Mutating a minibinder against bacterial 6-oxocyclohex-1-ene-1-carbonyl-CoA hydrolase

Target hydrolase, possibly a single domain: MNPTTQKLVEQNAPAQLVDHNLVPETVCPGVLYEKRPARNLKGEVVPGLYNVWISLDNPKQYNSYTTDMVKGLILAFRAASCARDVASVVFTAVGDKAFCTGGNTKEYAEYYAGNPQEYRQYMRLFNDMVSAILGCDKPVICRVNGMRIGGGQEIGMAADFTVAQDLANFGQAGPKHGSAAIGGATDFLPLMIGCEQAMVSGTLCEPFSAHKANRLGICMQIVPALKVDGKFIANPLVVTDRYLDEFGRIIHGEFKTGDELAAGKELMKRGEIDLSLLDEAVEKLCAKLISTFPECLTKSFEELRKPKLDAWNRNKENSRAWLALNMMNEARTGFRAFNEGNKETGREIEFTDLRQALAKGMPWTPELIESLMPGAK

Starting binder, 68 residues: SNEEEVAQALGIAEWEAQYMVDPDGGEDDYVEVEWWFEDNDSDEPDVILRVWLSPDGKFRAEREDPND

The two are predicted to dock like this:
């Protein structure tokens, strides 16, 4: 801080703003809240200014969120939002395998399956988490350290910026596992990637590579993360060196198949993941954001968030109600088939058998579900 | 219960299989996911899942744990 400004600050010490402590920092299980020194564009520490890193910390379960983690995120984003010495928020997770894979399935089974009113209350809490991210008065950067799927994709898309390591994959899994991507994905995806690719992601659950996600508009930036013999290489599982096939179709960002996939998997085994370029890209973005007028920046991202906020606020209560009702039927069927089957009977529901039964006028009931389990004869 | 955690691990393994396995590769071309239940602090997983994609587009899976 230059000497003239420092003297003014020192002269104003008796009239400094009182800290009202509107939302204090709170330690919550599974959510890390870390203030890191902010740096300018030259890489120099700016004393007394911080960026907050909010990290999901459940790496052995692919950073799925528990109810305590949902509460923790709400409190963490509100604390960072009102903190005068916080310039930006980095939303991320520990490790290099997953950013977040959605909610905790054990909690869903234990508290909510068959209990739609209980799930309706939980979904209020989930919606408050998404709203806390969208309503944060600091710019929010999602640092994608690994896979971002399901509920993880939803909370990640609530951020203002997405910066990803290039081995990270994105998508939805809901319809295949008895849910729908209506915790934000159906609100945000059409705005980011258009209706056709949003329909593919939300209904077919096909994954996007980081390269495809960047080309479509989910990520503002991707960086290399695989090192082989001390050198960063391109993602060996994804087509990165060709843009078009012989028929003029865009194949850049598509996953490799056949011999190319096999070769890529061997490179993955030889390599190690290094997130240093991801961290460098995130820090550079944070440095750019502090090089602006703070209230003008805030007003700018508030206005740029409006399309997401309008869709979110219009749909979130309908989504909450539908998800609660769905706890009566489809929410558990796919995973029960795996656990109740074996190698001889198979471990999957035949979805075409379900559809044939429904086509004959069978009601969608627990009895129908039981008849579709692999062990039922 | 722990069976719901196995179901969550299966969902992740199936997700990865969409880009990690070739449907023509058969049972030997699989994704493996190790899963630790919430109360397991050890280095040994409670369950190991192997998932492959059959030529008909269906997921096939095998489970390995001490209680199987």
């Amino acid at each position: 801080m230059n000497p003239t400004t420092q003297k003014l600050v020192e002269q104003n010490a008796p009239a400094q703003l009182v800290d009202h402590n509107l939302v204090p920092e709170t330690v919550c299980p599974g959510v890390l809240y870390e203030k890191r020194p902010a740096r300018n564009l030259k890489g120099e520490v700016v004393p007394g200014l911080y960026n907050v890193w909010i990290s999901l910390d459940n790496p052995k379960q692919y950073n799925s969120y528990t109810t305590d983690m949902v509460k923790g995120l709400i409190l963490a984003f509100r604390a960072a939002s009102c903190a005068r010495d916080v310039a930006s928020v980095v939303f991320t997770a520990v490790g290099d395998k997953a950013f977040c894979t959605g909610g905790n399935t054990k909690e869903y089974a234990e508290y909510y399956a068959g209990n739609p009113q209980e799930y309706r209350q939980y979904m209020r809490l989930f919606n408050d988490m998404v709203s806390a991210i969208l309503g944060c008065d600091k710019p929010v950067i999602c640092r994608v350290n690994g896979m971002r799927i399901g509920g993880g994709q939803e909370i990640g898309m609530a951020a203002d910026f997405t910066v990803a390591q290039d081995l990270a994959n994105f998508g939805q899994a809901g319809p295949k596992h008895g849910s729908a991507a209506i915790g934000g994905a159906t609100d945000f995806l059409p705005l980011m990637i258009g209706c056709e690719q949003a329909m593919v992601s939300g209904t077919l659950c096909e994954p996007f590579s980081a390269h495809k996600a960047n080309r479509l508009g989910i990520c503002m930036q991707i960086v290399p993360a695989l090192k082989v013999d001390g050198k960063f290489i391109a993602n060996p599982l994804v087509v990165t060196d060709r843009y078009l096939d012989e028929f003029g179709r865009i194949i850049h960002g598509e996953f490799k198949t056949g011999d190319e996939l096999a070769a890529g998997k061997e490179l993955m085994k030889r390599g190690e993941i290094d997130l240093s370029l991801l961290d460098e890209a995130v820090e550079k973005l944070c440095a750019k954001l502090i090089s602006t007028f703070p209230e003008c920046l805030t007003k700018s991202f508030e206005e740029l968030r409006k399309p997401k906020l309008d869709a979110w606020n219009r749909n979130k209560e309908n989504s909450r109600a539908w998800l609660a009702l769905n706890m009566m039927n489809e929410a558990r069927t796919g995973f029960r088939a795996f656990n109740e089957g074996n190698k001889e009977t198979g471990r999957e529901i035949e979805f075409t058998d379900l559809r044939q039964a429904l086509a004959k006028g069978m009601p969608w009931t627990p009895e129908l579900i039981e008849s579709l389990m692999p062990g039922a004869k | 219960s722990n069976e719901e955690e196995v179901a969550q691990a299966l969902g992740i393994a199936e997700w990865e299989a969409q880009y990690m396995v070739d449907p023509d590769g058969g049972e030997d071309d699989y994704v493996e996911v190790e899963w630790w239940f919430e109360d397991n602090d050890s280095d040994e997983p409670d369950v190991i899942l192997r998932v492959w994609l059959s030529p008909d587009g269906k997921f096939r899976a095998e489970r390995e744990d001490p209680n199987d």

The binder lays its first helix across a target site that combines nonpolar residues (Tyr62, Met147, Pro207, Phe338) with polar ones (Gln61, Thr105, Asn169). Salt bridges reach target residues including Lys106, Lys265 and Glu350. Every structure and binding outcome here comes from computation rather than experiment. Each variant carries binder mutations and is compared with the template, the best design so far.

Problem: Is Glu16Asp + Asp22Ala predicted to make this binder stickier?

Solution: No, far less sticky. In the template, helix residue Glu16 rests against target Met147, and loop residue Asp22 hydrogen-bonds to the backbone of target Gly258. Shorter side chains might lose both contacts, but the variant cannot be placed reliably, so the cause is uncertain.

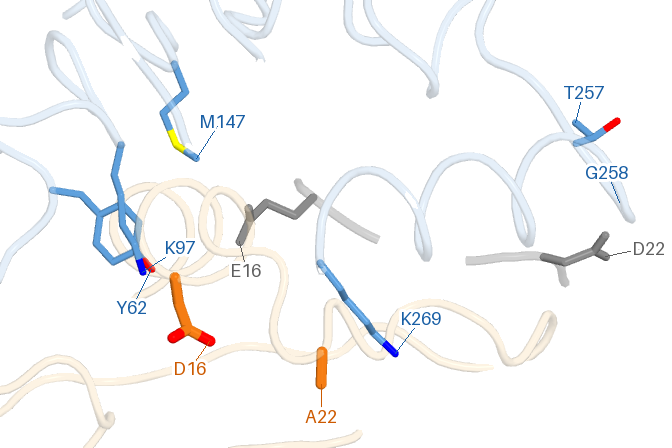
Glu16Asp + Asp22Ala overlaid on the template's pose near target Met147 and Gly258, with old side chains gray, new ones orange and target residues blue. These views use one predicted model apiece and draw its polar contacts as dashes; the text counts only contacts that most of the models share.

Problem: Should I expect Trp36Phe + Phe37Tyr to leave binding intact, or change it?

Solution: Expect a change for the better, and this variant becomes the template. Both loop positions keep their contacts: residue 36 leans on target Lys60 and hydrogen-bonds through its backbone to target Gln61, which residue 37 only grazes. The contacts do not explain the gain.

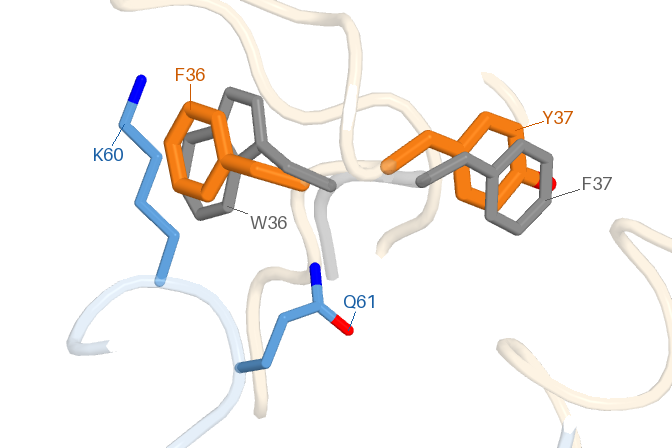
Trp36Phe + Phe37Tyr beside target Lys60 and Gln61.

Problem: Would the Val6Ile + Met20Gln variant be predicted to bind more weakly than the template, or more strongly?

Solution: Far more weakly. In the template's helix, Val6 meets target Phe338, while Met20 lies against target Lys265 and makes a backbone hydrogen bond to it. The variant has no dependable placement, and neither mutation can be singled out.

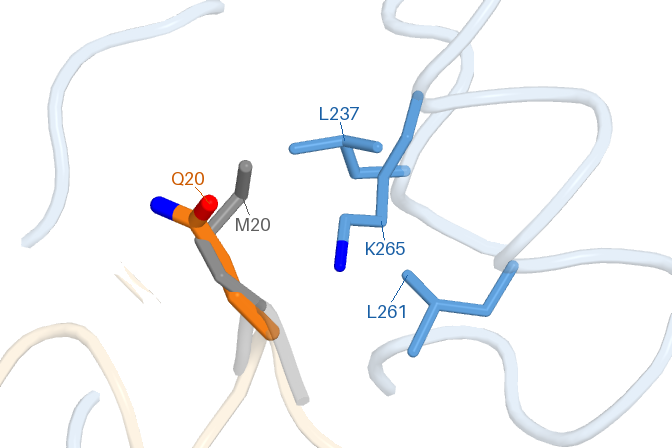
Met20Gln with target Leu237, Leu261 and Lys265.

Problem: Is predicted binding worse or better with Glu4Ala + Val6Ile?

Solution: Neither, so the template stays. In the helix, Ala4 keeps target Lys106 but loses target Ala109, and Ile6 lacks valine's steady contact with target Phe338. That Val6Ile is tolerated here hints that Met20Gln caused the previous setback.

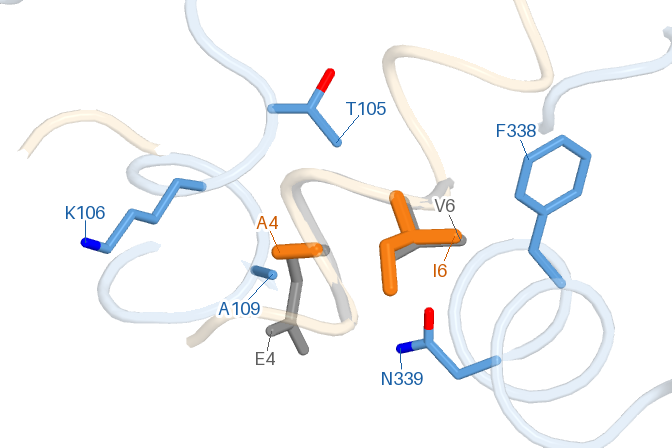
Glu4Ala + Val6Ile near target Lys106, Ala109 and Phe338.

Problem: Does Ile12Val + Glu27Lys make the modelled binder stickier?

Solution: No, much less sticky. Helix residue 12 still touches target Tyr62 and Met147 and adds Thr101, but loop residue 27 loses its salt bridge to target Lys343. Either the charge reversal or valine's smaller bulk could be responsible.

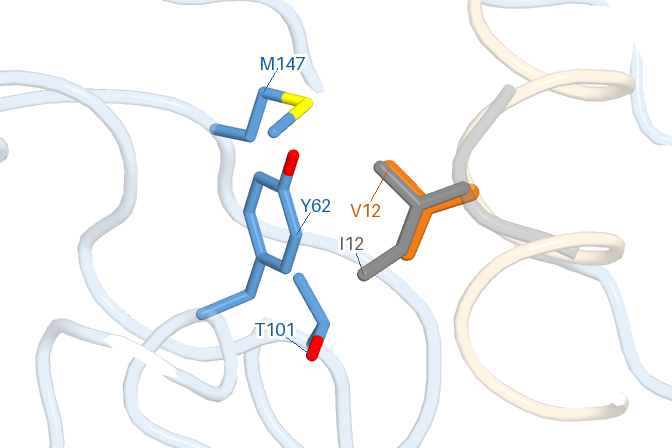
Ile12Val among target Tyr62, Thr101 and Met147.

Problem: Should I expect Glu4Asp + Glu38Ile to preserve binding, or alter it?

Solution: Expect a large change for the worse. Template Glu4 contacts target Lys106 and Ala109, while loop residue Glu38 skims target Gln61, Asn104 and Lys106. Aspartate suits helices poorly, which may matter, but the variant yields no trustworthy bound structure to check.

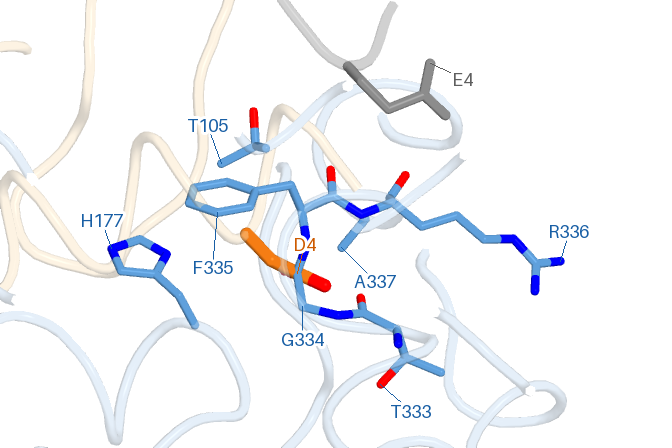
Glu4Asp overlaid on the template's pose, with target Thr105, His177 and Phe335.

Problem: Would the Glu4Ala + Gly11Ala variant bind more weakly than the template, or more strongly?

Solution: More strongly, by prediction, and both mutations carry forward. Ala4 touches target Thr105 and Lys106, giving up Ala109, and Ala11 brushes target His177 as glycine did. Binder Trp15 gains a hydrogen bond to target Asn169 and contacts with target Gln172 and Ala173, although binder Asp22 and Glu27 lose their polar links. Replacing flexible glycine may steady the helix, but that mutation is not tested alone.

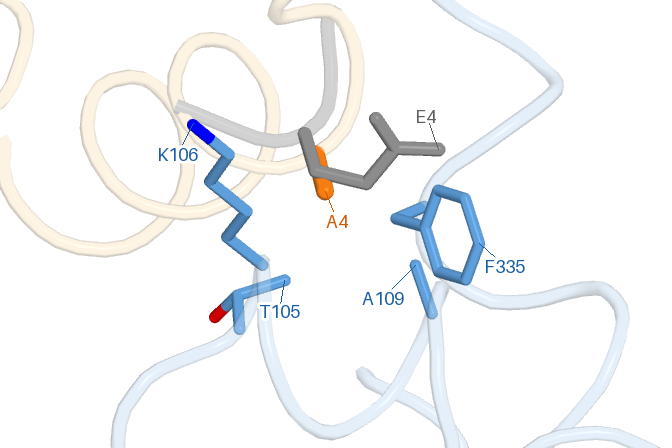
Glu4Ala beside target Thr105, Lys106 and Ala109.

Problem: Is computed binding worse or better with Lys58Arg + Arg63Lys?

Solution: Neither; it is about unchanged, and the template stays. On the binder's third strand, Arg58 keeps the salt bridge to target Glu350 and adds one to Glu348, while residue 63 still meets target Phe338. Binder Glu5 loses its bridge to target Lys106, perhaps offsetting the addition.

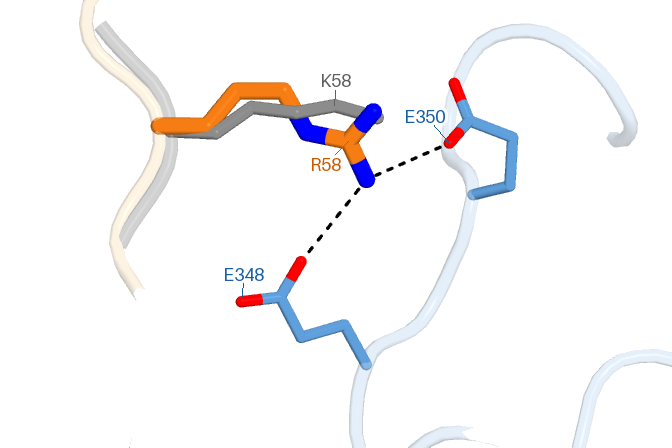
Lys58Arg with target Glu348 and Glu350.

Problem: Is Asp41Pro + Lys58Arg predicted to make the binder stickier?

Solution: No, about equally sticky, and neither mutation is kept. Loop residue 41 only grazes target Lys60 before and after, and Arg58 pairs with target Glu350 as lysine did. Either positive side chain seems adequate at binder position 58.

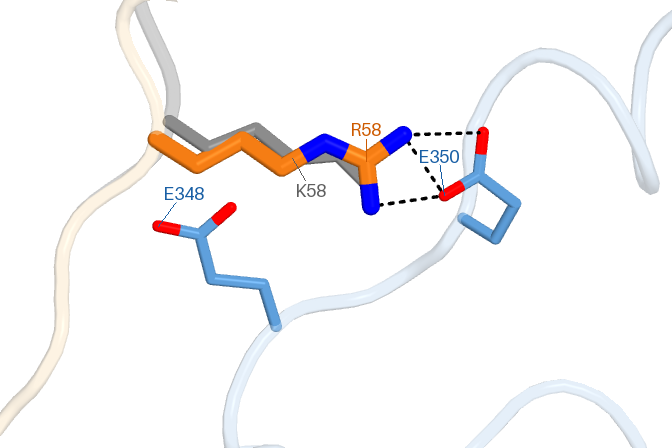
Lys58Arg near target Glu348 and Glu350.

Problem: Should I expect Tyr19Phe + Leu49Lys to leave binding intact, or change it?

Solution: Expect it to become far worse. Without its hydroxyl, helix residue 19 loses the hydrogen bond to target Asn169, along with its contact with target Leu237. On the second strand, residue 49 trades nonpolar contact with target Phe338 for a positive charge near target Arg347. Binder Trp15 also loses its hydrogen bond. Both mutations plausibly hurt.

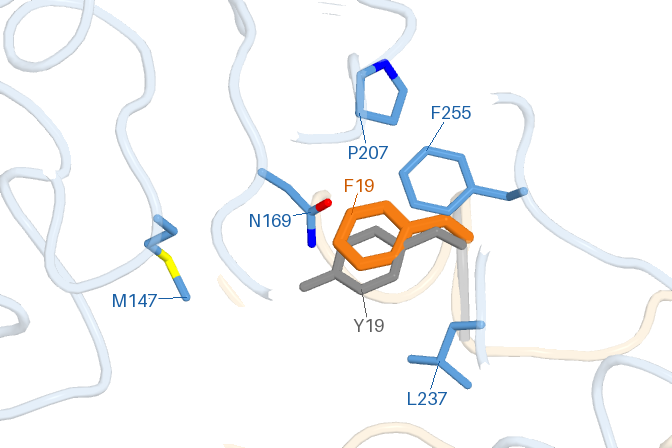
Tyr19Phe among target Asn169, Pro207, Leu237 and Phe255.

Problem: Would the Asn2Asp + Met20Tyr variant bind more weakly than the template, or more strongly?

Solution: More strongly, as modelled, making it the new template. Tyr20 keeps methionine's contact with target Leu237 and its backbone hydrogen bond to target Lys265, and now also lies against that lysine. An aromatic ring can suit lysine's long hydrocarbon stem. Helix residue 2 has no lasting target contact in either form, though it could help indirectly.

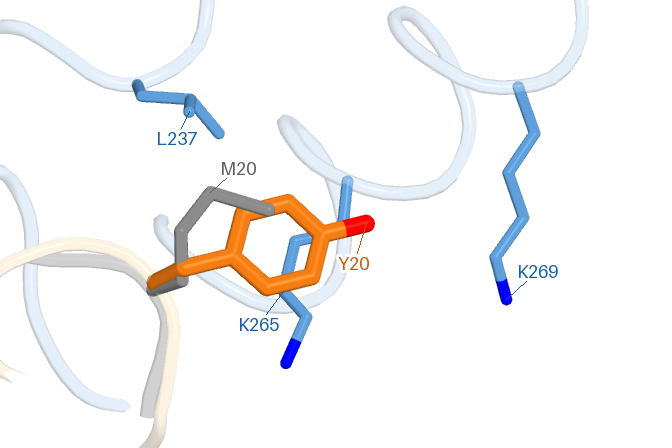
Met20Tyr with target Leu237, Lys265 and Lys269.

Problem: Is predicted binding worse or better with Glu3Thr + Ile12Leu?

Solution: Much worse. Where helix residue Glu3 hardly reached the target, Thr3 engages target Phe335, Arg336 and Asn339. Leu12 retains target Tyr62 and Thr101. However, binder Glu5 loses its salt bridge, and binder Val6 and Ala7 lose target Ala337 and Arg336 respectively, suggesting an unfavorable shift of the helix.

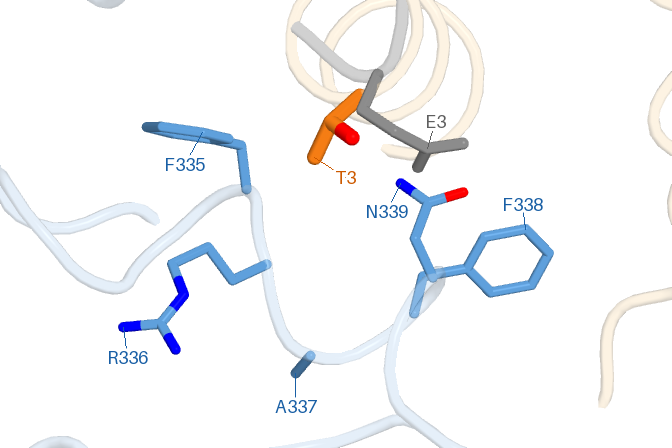
Glu3Thr near target Phe335, Arg336 and Asn339.

Problem: Does Leu10Tyr + Leu49Met make the modelled binder stickier?

Solution: No, less sticky. Helix residue Leu10 nestles against target Ala337, Gly346 and Arg347, whereas Tyr10 meets target Phe338 and hydrogen-bonds to target Glu348. Met49 keeps leucine's contact with target Phe338. Binder Val6, Ala7 and Gln8 lose interactions, so the larger ring may displace the helix.

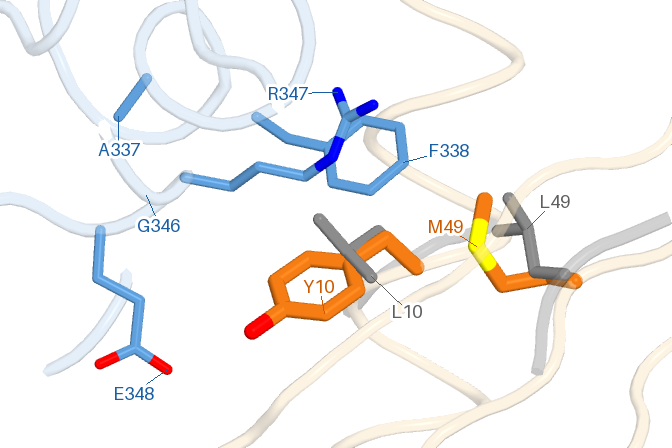
Leu10Tyr + Leu49Met with target Ala337, Phe338, Arg347 and Glu348.

Problem: Should I expect Ile12Leu + Arg63Met to preserve binding, or alter it?

Solution: Expect a change for the worse. Leu12 stays on target Tyr62 but swaps target Thr101 for Met147. Met63 keeps target Phe338 yet loses target Lys343, including a hydrogen bond between their backbones. Either mutation could account for the decline.

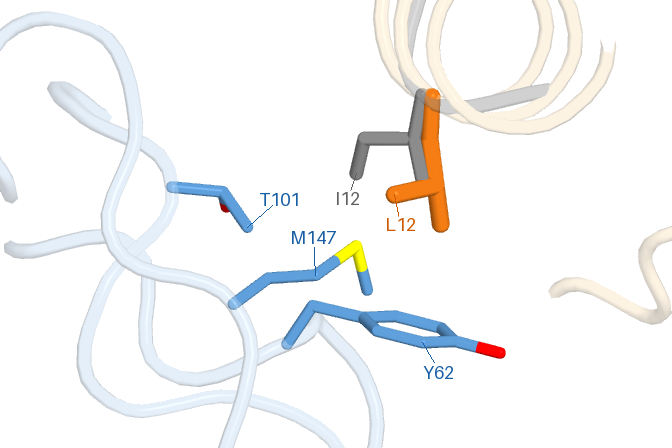
Ile12Leu among target Tyr62, Thr101 and Met147.

Problem: Would the Ile12Leu + Trp35Tyr variant bind more weakly than the template, or more strongly?

Solution: Far more weakly, by prediction. Leu12 retains isoleucine's partners, but on the first strand the smaller Tyr35 holds target Tyr62 while losing target Gln61. Binder Glu5 loses its hydrogen bond to that glutamine too. Every Ile12Leu variant fares poorly, suggesting that isoleucine's shape matters, although each carries a second mutation.

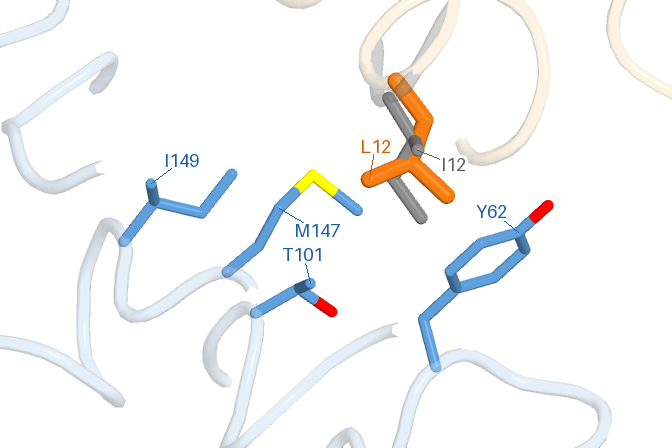
Ile12Leu beside target Tyr62, Thr101, Met147 and Ile149.

Problem: Is computed binding worse or better with Ala4Phe + Leu10Ala?

Solution: Far worse. Phe4 extends beyond target Thr105 to target Tyr108, Ala109 and Phe335, but Ala10 gives up target Ala337, Gly346 and Arg347 for Phe338. Losing leucine's fit may outweigh the added contacts, or the new ring may itself push the helix aside.

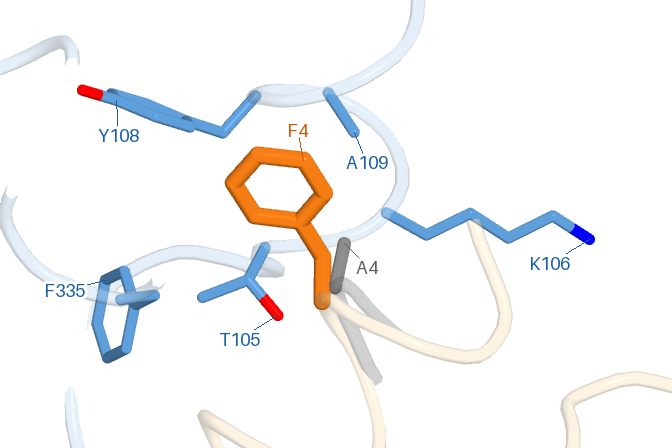
Ala4Phe near target Thr105, Tyr108, Ala109 and Phe335.

The best design overall carries Asn2Asp + Glu4Ala + Gly11Ala + Met20Tyr + Trp36Phe + Phe37Tyr. It is predicted to bind far better than the start, with a confidently modelled interface.

Final binder: SDEAEVAQALAIAEWEAQYYVDPDGGEDDYVEVEWFYEDNDSDEPDVILRVWLSPDGKFRAEREDPND

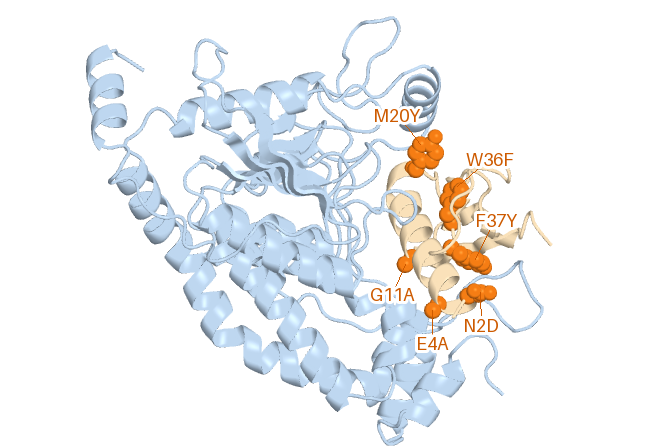
The final complex, with the target pale blue, the binder pale orange and side chains that differ from the start as orange spheres.

The predictions favor a binder whose first helix fits closely: small alanines at positions 4 and 11, leucine at 10, and isoleucine at 12 against target Tyr62 and Thr101. Binder Glu5 and Gln8 supply polar links, and Trp15 occupies a broad patch around target Phe170, though none of these is varied. Tyrosine is favored at binder position 19, where its hydroxyl reaches target Asn169, and at 20, against target Leu237 and Lys265.

Elsewhere on the binder, the predictions favor aromatic Trp35, Phe36 and Tyr37, nonpolar Leu49 beside target Phe338, and lysine or arginine at 58 and 63. Because mutations come in pairs, each preference is an inference. The computed results argue against resizing residue 10, reshaping residue 12, placing glutamine at 20, or putting positive charge near target Lys343 or Arg347. They also disfavor new contacts that come at the expense of the helix's existing fit.